# A helical minibinder against a Nocardioides DUF1059 protein

The starting design was a 75-residue minibinder that laid its second helix across a DUF1059 domain-containing protein from Nocardioides, with its third helix touching one edge.

Target sequence (possibly a single domain): MTAYAGACQDLGFICDWRVSADRRSAAVDGLVDHLNEIHATGSTSPALSAVVDSHITETPAGTSGGAHTKEHAS

Starting binder: MHVELSKRERRVVDEITDELQDEYNRLKANGLTEGDIIALYIKIVTALRKRLPGESLYKISMYAMYTIWLMMQRN

Folding the sequences together gives this model.
């Protein structure tokens, strides 16, 4: 099982929010949704999704992440 | 916009502004959204962290916002 993770602070925000998902797209969408809810009031864009995607970390098989999104993963 | 920068930090900001100005101009021509601005912000943060290792996240955030402001002033 591959896990995909992202951290809001890696994007330049003073924020401890993280996401973990079993699909890259789900991790991207989760972090983009977080940015829109907490750090922006506007709509998403393809440019935002693309740059967020470049900050998603892949973890090799054997690391659990599941398909769920956590707003404050620790 | 007032931001405290050393000479070295200002040079780094100007370099990043020059590097991303064309992308800013293209996004503006197509209707600059808040999502586009945040995407540019993240790219700027990434570049600043590489060139200013050890700088606080707070200052990196401020420098990135200042860089966007400079892009707006140039075009």
């Amino acid at each position: 099982m591959t896990a995909y993770a992202g951290a809001c602070q890696d994007l330049g925000f003073i924020c401890d929010w993280r996401v973990s998902a079993d699909r890259r797209s789900a991790a991207v969408d989760g972090l983009v949704d977080h940015l829109n809810e907490i750090h922006a009031t506007g709509s998403t864009s393809p440019a935002l999704s693309a740059v967020v995607d470049s900050h998603i970390t892949e973890t090799p098989a054997g690391t659990s992440g599941g398909a769920h999104t956590k707003e404050h993963a620790s | 916009m007032h931001v405290e920068l050393s000479k070295r930090e200002r040079r780094v900001v100007d370099e990043i502004t020059d590097e991303l100005q064309d992308e800013y101009n293209r996004l503006k021509a197509n209707g600059l959204t808040e999502g586009d601005i945040i995407a540019l912000y993240i790219k700027i943060v990434t570049a600043l962290r590489k060139r200013l290792p050890g700088e606080s996240l707070y200052k990196i955030s401020m420098y990135a916002m200042y860089t966007i402001w400079l892009m707006m002033q140039r075009n």

All structures and binding effects here were computed and would need confirming by experiment.

Early in helix 2, binder Glu34 and Asp36 hydrogen-bonded to the target's Thr41–Ser45 loop. Binder Ile38, Ala39 and Ile42 covered a hydrophobic patch including target Leu11, Ala47, Leu48 and Val51, while binder Tyr41, Val45, Leu57 and Tyr58 lined the target's Gly12–Ile14 loop. Each trial swapped binder residues in the baseline, the best design up to that point.

## Helix 2 and the target loops

Trial 1 was Glu34→Val/Lys43→Tyr/Val45→Thr. Glu34 had hydrogen-bonded to target Thr41 and Gly42, Lys43 had rested on target Val51, and Val45 on target Leu11 and Gly12. The model suggested lower affinity, and the swaps were dropped. No reliable pose emerged, but valine cannot make glutamate's side-chain hydrogen bonds, which may have contributed.

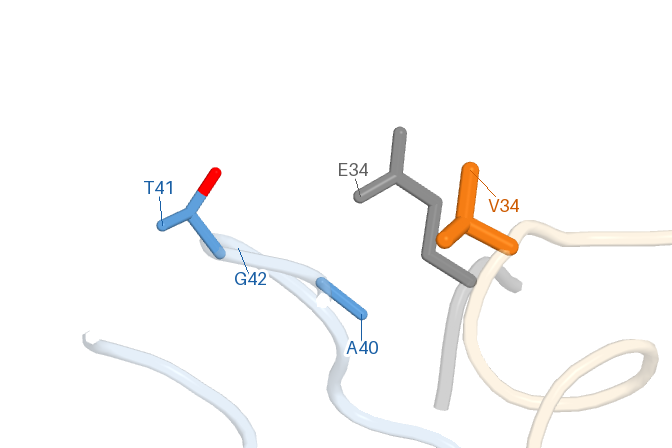
Glu34→Val beside target Ala40, Thr41 and Gly42, with the old side chain gray, the new one orange and the target blue. These views use one predicted model apiece and draw its polar contacts as dashes; the text follows the consensus of the predictions, so the two can differ.

Trial 2 was Tyr41→Arg/Gly54→Lys. Tyr41 had lain against target Gly12 and Phe13, hydrogen-bonding to the glycine's backbone; Gly54 had no stable contact. Engineered into the baseline, the pair tightened predicted binding and was kept. Arg41 retained the hydrogen bond and the Phe13 contact, and Lys54 stayed off the target, so the contacts did not explain the gain.

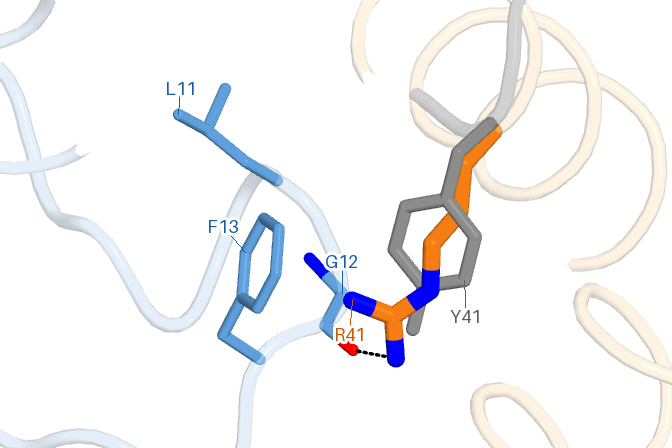
Tyr41→Arg with target Leu11, Gly12 and Phe13.

## The hydrophobic patch

Trial 3 was Thr33→Gln/Ile38→Phe. Thr33 had grazed target Ser43, and Ile38 had nestled among target Phe13, Thr41 and Leu48. The predicted interface was worse, so the baseline stood. The variant could not be placed with confidence; perhaps a rigid ring fitted that recess poorly.

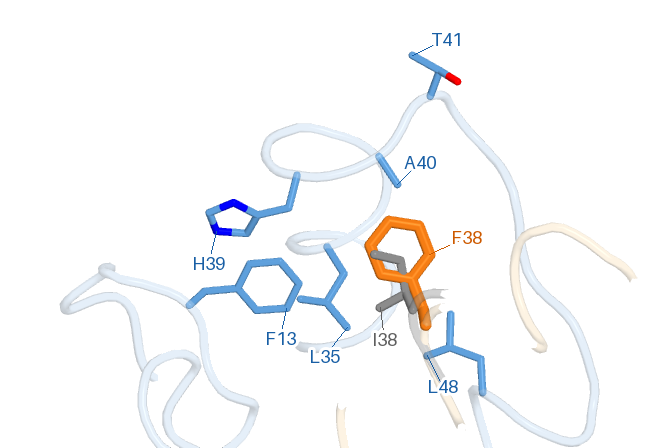
Ile38→Phe among target Phe13, Leu35, Thr41 and Leu48.

Trial 4, Glu34→Lys/Ile42→Leu, changed one residue touching target Thr41 and another bridging target Leu11 and Val51. Modelled engagement waned sharply, and both swaps were discarded. With no dependable pose, either the charge reversal or leucine's different branching could have been responsible.

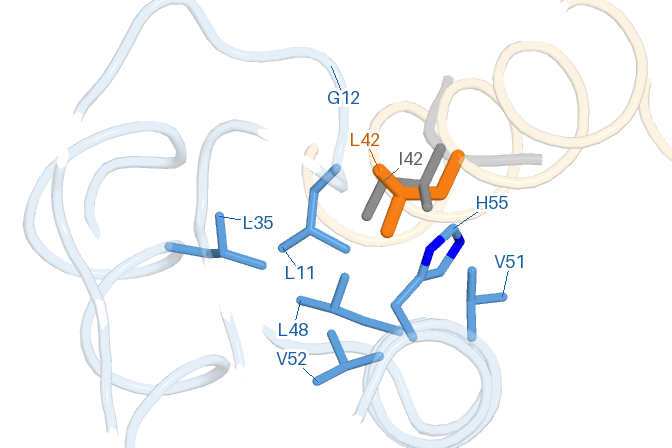
Ile42→Leu facing target Leu11, Leu48, Val51 and His55.

Trial 5 made the single swap Leu27→Phe in helix 1, where leucine had no lasting contact. Following it, the complex showed improved predicted binding and became the baseline. Phe27 reached target Ala47, although binder Val45 lost target Leu11. The larger side chain probably extended the hydrophobic contact to the patch's rim.

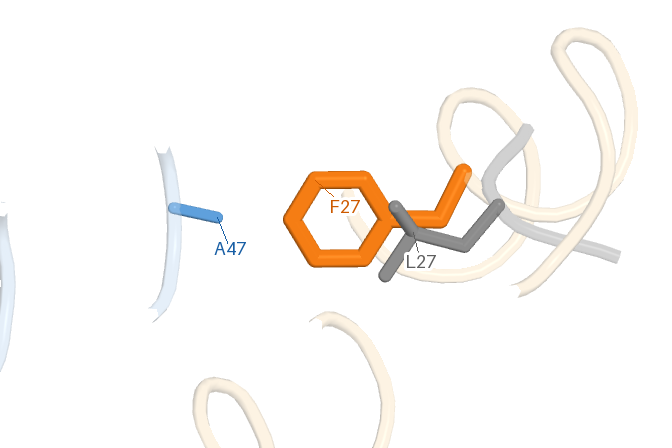
Leu27→Phe next to target Ala47.

Trial 6 was Ile38→Tyr/Arg41→Phe. In this baseline, Ile38 touched target Thr41 and Leu48, and Arg41 leaned on target Phe13. The model suggested far lower affinity, and the pair was rejected. The pose was uncertain, but crowding by a ring at binder position 38 would agree with trial 3.

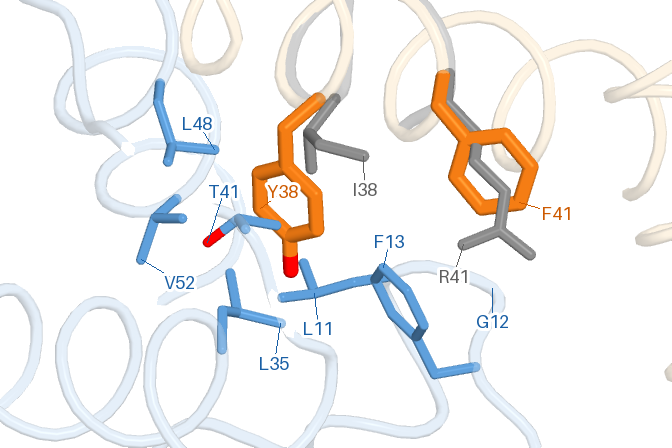
Ile38→Tyr/Arg41→Phe laid onto the earlier design's pose, near target Phe13, Thr41 and Leu48.

## Around the target's Gly12–Ile14 loop

Trial 7, Leu57→Trp, replaced a helix 3 residue lying on target Gly12 and Ile14. Built into the baseline, it loosened predicted binding and was not kept. Trp57 held Gly12 and reached target Gln9 but gave up Ile14. Trading a hydrophobic partner for a polar one was the likely cost.

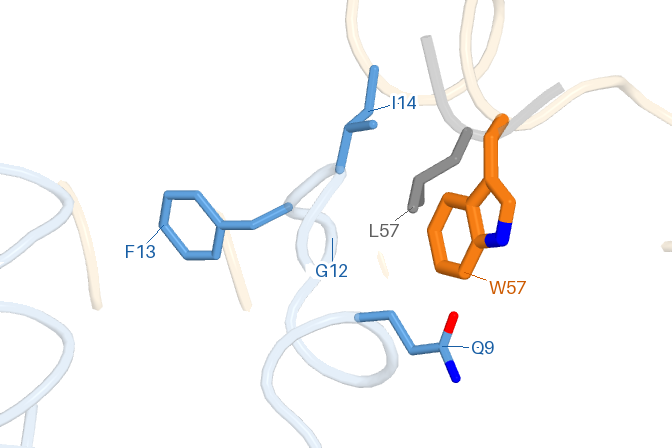
Leu57→Trp with target Gln9, Gly12, Phe13 and Ile14.

Trial 8 was Arg41→Tyr/Glu55→Tyr. Arg41 had contacted target Phe13, while Glu55 had no regular partner. The predicted interface was about equal to the baseline's, so nothing was carried forward. Tyr41 covered target Gly12 and Phe13 and hydrogen-bonded to the glycine's backbone; Tyr55 found no partner. Arginine and tyrosine both offer a flat group and a hydrogen-bond donor, which may let either serve here.

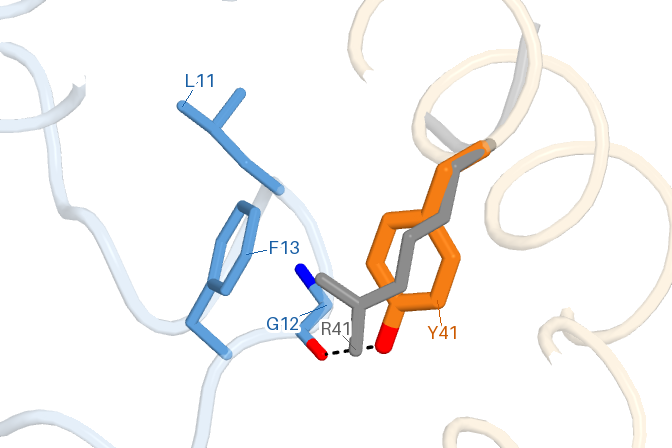
Arg41→Tyr against target Leu11, Gly12 and Phe13.

Trial 9 was Arg41→Phe/Thr46→His/Ser61→His. Arg41 had lain on target Phe13, Thr46 had hydrogen-bonded to target His55, and Ser61 had brushed target Gly12. Computed engagement weakened, and the baseline stayed. Phe41 covered target Gly12 and Phe13, and binder Ile38 and Val45 picked up target Phe13 and Leu11, respectively. Both histidines only skimmed the target, however, and losing the His55 hydrogen bond may have outweighed the added packing.

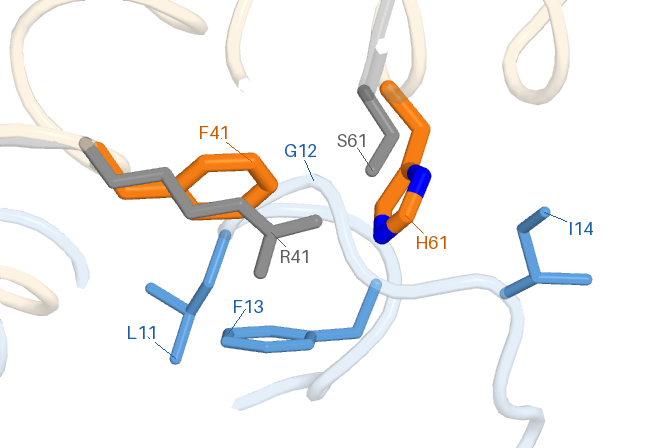
Arg41→Phe/Ser61→His along target Leu11, Gly12, Phe13 and Ile14.

## The early turns of helix 2

Trial 10 was Ala39→Trp/Arg41→Trp. Ala39 had sat against target Ala47 and Leu48, and Arg41 against target Phe13. Following the swaps, predicted binding was severely impaired, and they were dropped. No convincing pose remained. An indole probably could not fit where a methyl group had, though neither swap was tested alone.

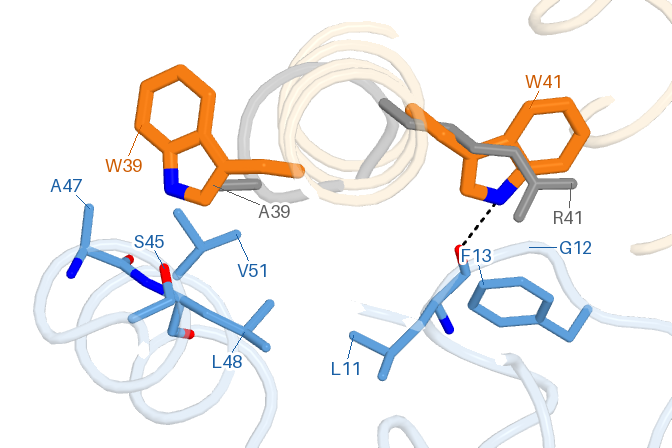
Ala39→Trp/Arg41→Trp near target Phe13, Ala47 and Leu48.

Trial 11 was Gly35→Gln/Ile38→Pro. Gly35 had made a backbone hydrogen bond to target Ser43, and Ile38 had touched target Thr41 and Leu48. The model put affinity far below the baseline's, and the pair was discarded. The binding geometry was unresolved. Proline could have distorted the helix, or glutamine could have obstructed the loop's approach.

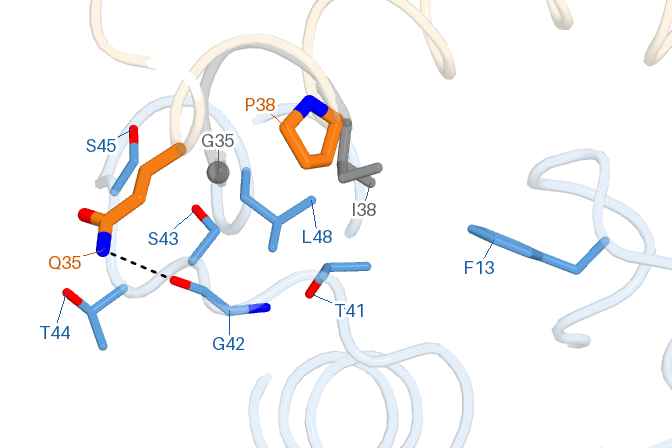
Gly35→Gln/Ile38→Pro by target Thr41, Ser43 and Leu48.

Trial 12, Gly35→Gln/Ala39→Tyr, enlarged both the glycine bonded to target Ser43 and the alanine on target Ala47 and Leu48. Introduced into the baseline, the pair greatly loosened predicted binding and was rejected. There was no trustworthy pose, but added bulk plausibly held the helix away from the target.

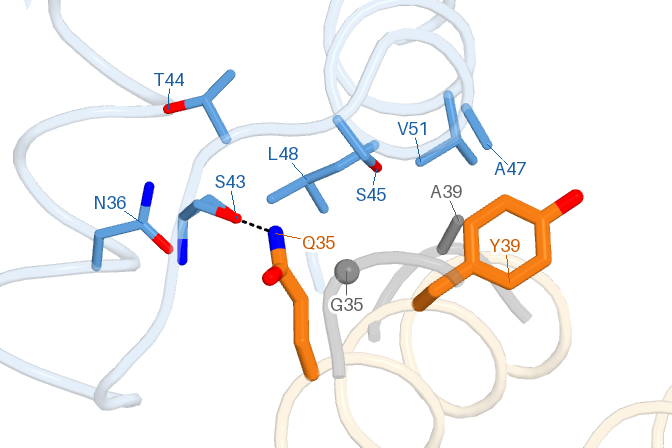
Gly35→Gln/Ala39→Tyr with target Ser43, Ser45, Ala47 and Leu48.

Trial 13 was Glu15→Arg/Glu34→Asp/Ile38→Met. Glu15 had no consistent contact, Glu34 by then only skimmed target Ala40–Ser43, and Ile38 met target Thr41 and Leu48. The predicted interface was better, and all three entered the baseline. Met38 kept both partners and added target Phe13, while Asp34 touched the loop lightly and Arg15 stayed clear. Flexible methionine may have filled the recess as rings could not, though its contribution was not isolated.

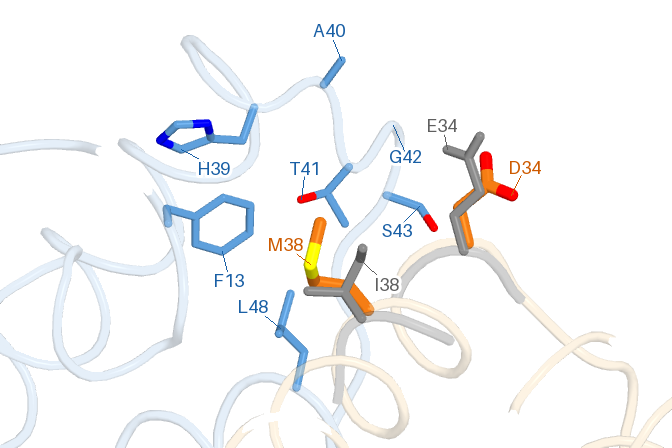
Glu34→Asp/Ile38→Met among target Phe13, Thr41, Gly42, Ser43 and Leu48.

Trial 14 was Asp34→Glu/Gly35→Asn. Asp34 had grazed target Thr41–Ser43, and Gly35 had hydrogen-bonded to that serine. Modelled engagement fell steeply, and the baseline was retained. No pose could be assigned reliably. Since earlier baselines had tolerated Glu34, losing the glycine was the likelier cause.

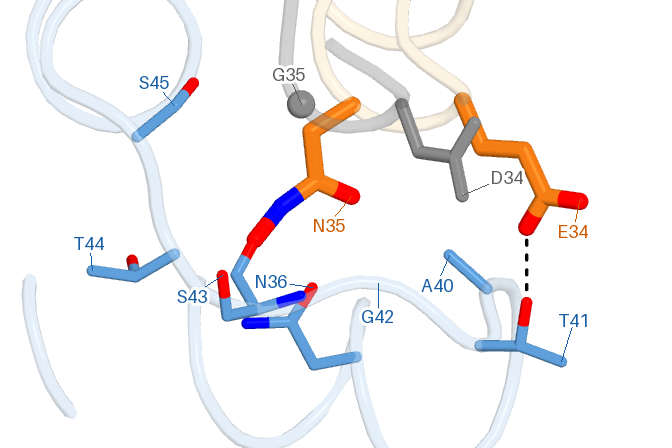
Asp34→Glu/Gly35→Asn along the target's Ala40–Ser45 stretch.

## In and behind the contact face

Trial 15, Lys28→Val/Ile44→Ser, changed two residues without persistent target contacts. Following these swaps, the complex showed improved predicted binding, and both were kept. Neither new residue engaged the target, but binder Asp34 now sat against target Gly42, and the backbones of binder Asp34 and Gly35 gained hydrogen bonds to target Ser43. The effect was presumably indirect, perhaps through the seating of helix 2.

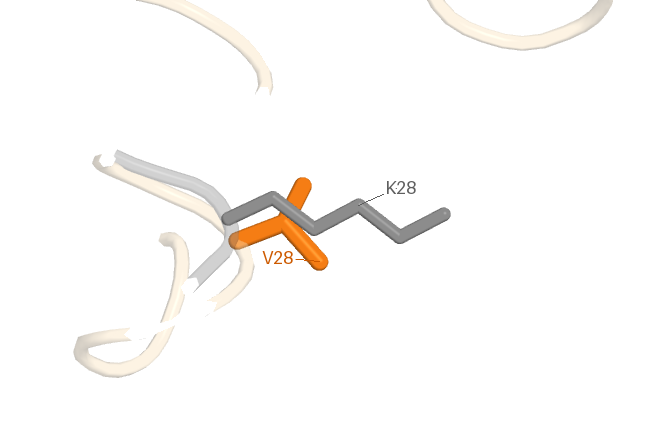
Lys28→Val, with no target residue near enough to draw.

Trial 16 was Val45→Leu, at a residue resting on target Gly12. The model suggested much lower affinity, so valine stayed. Leu45 still touched Gly12, but binder Asp34 lost its packing against target Gly42, and binder Gly35 its backbone-to-backbone bond with target Ser43. The longer side chain may have levered the helix's start away from that loop.

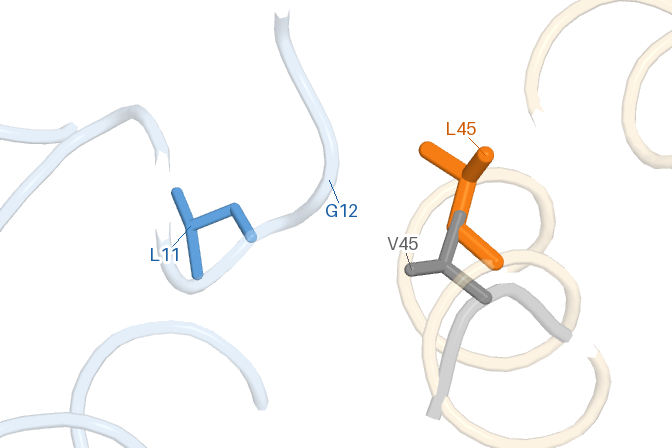
Val45→Leu against target Leu11 and Gly12.

## The whole interface

The best design came from trial 15 and was predicted to bind far better than the start, with a confidently modelled interface. It carried Glu15→Arg/Leu27→Phe/Lys28→Val/Glu34→Asp/Ile38→Met/Tyr41→Arg/Ile44→Ser/Gly54→Lys.

Final binder: MHVELSKRERRVVDRITDELQDEYNRFVANGLTDGDIMALRIKSVTALRKRLPKESLYKISMYAMYTIWLMMQRN

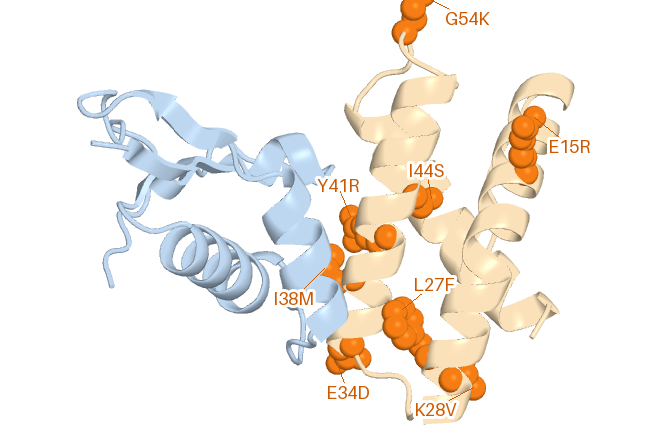
The final complex, with the target pale blue, the binder pale orange and side chains differing from the start as orange spheres.

The predictions favored a helix seated close to both target loops. At its start, that meant an acidic residue at binder position 34, glycine at 35 against target Ser43, and Asp36 bonded to target Ser45. Over the hydrophobic patch, they favored binder Phe27 reaching target Ala47, flexible Met38 between target Phe13 and Leu48, a small Ala39, and Ile42 on target Leu11 and Val51, with Lys43 alongside. Further on, they favored arginine or tyrosine at binder 41 over target Phe13, compact Val45 on target Gly12, Thr46 bonded to target His55, and Leu57 and Tyr58 covering target Ile14.

The clearest things to avoid were leucine at binder 45 and tryptophan at 57, each tested alone. Replacing Gly35, or putting rings at 38 or 39, also went with weaker predicted binding every time, though always alongside other swaps.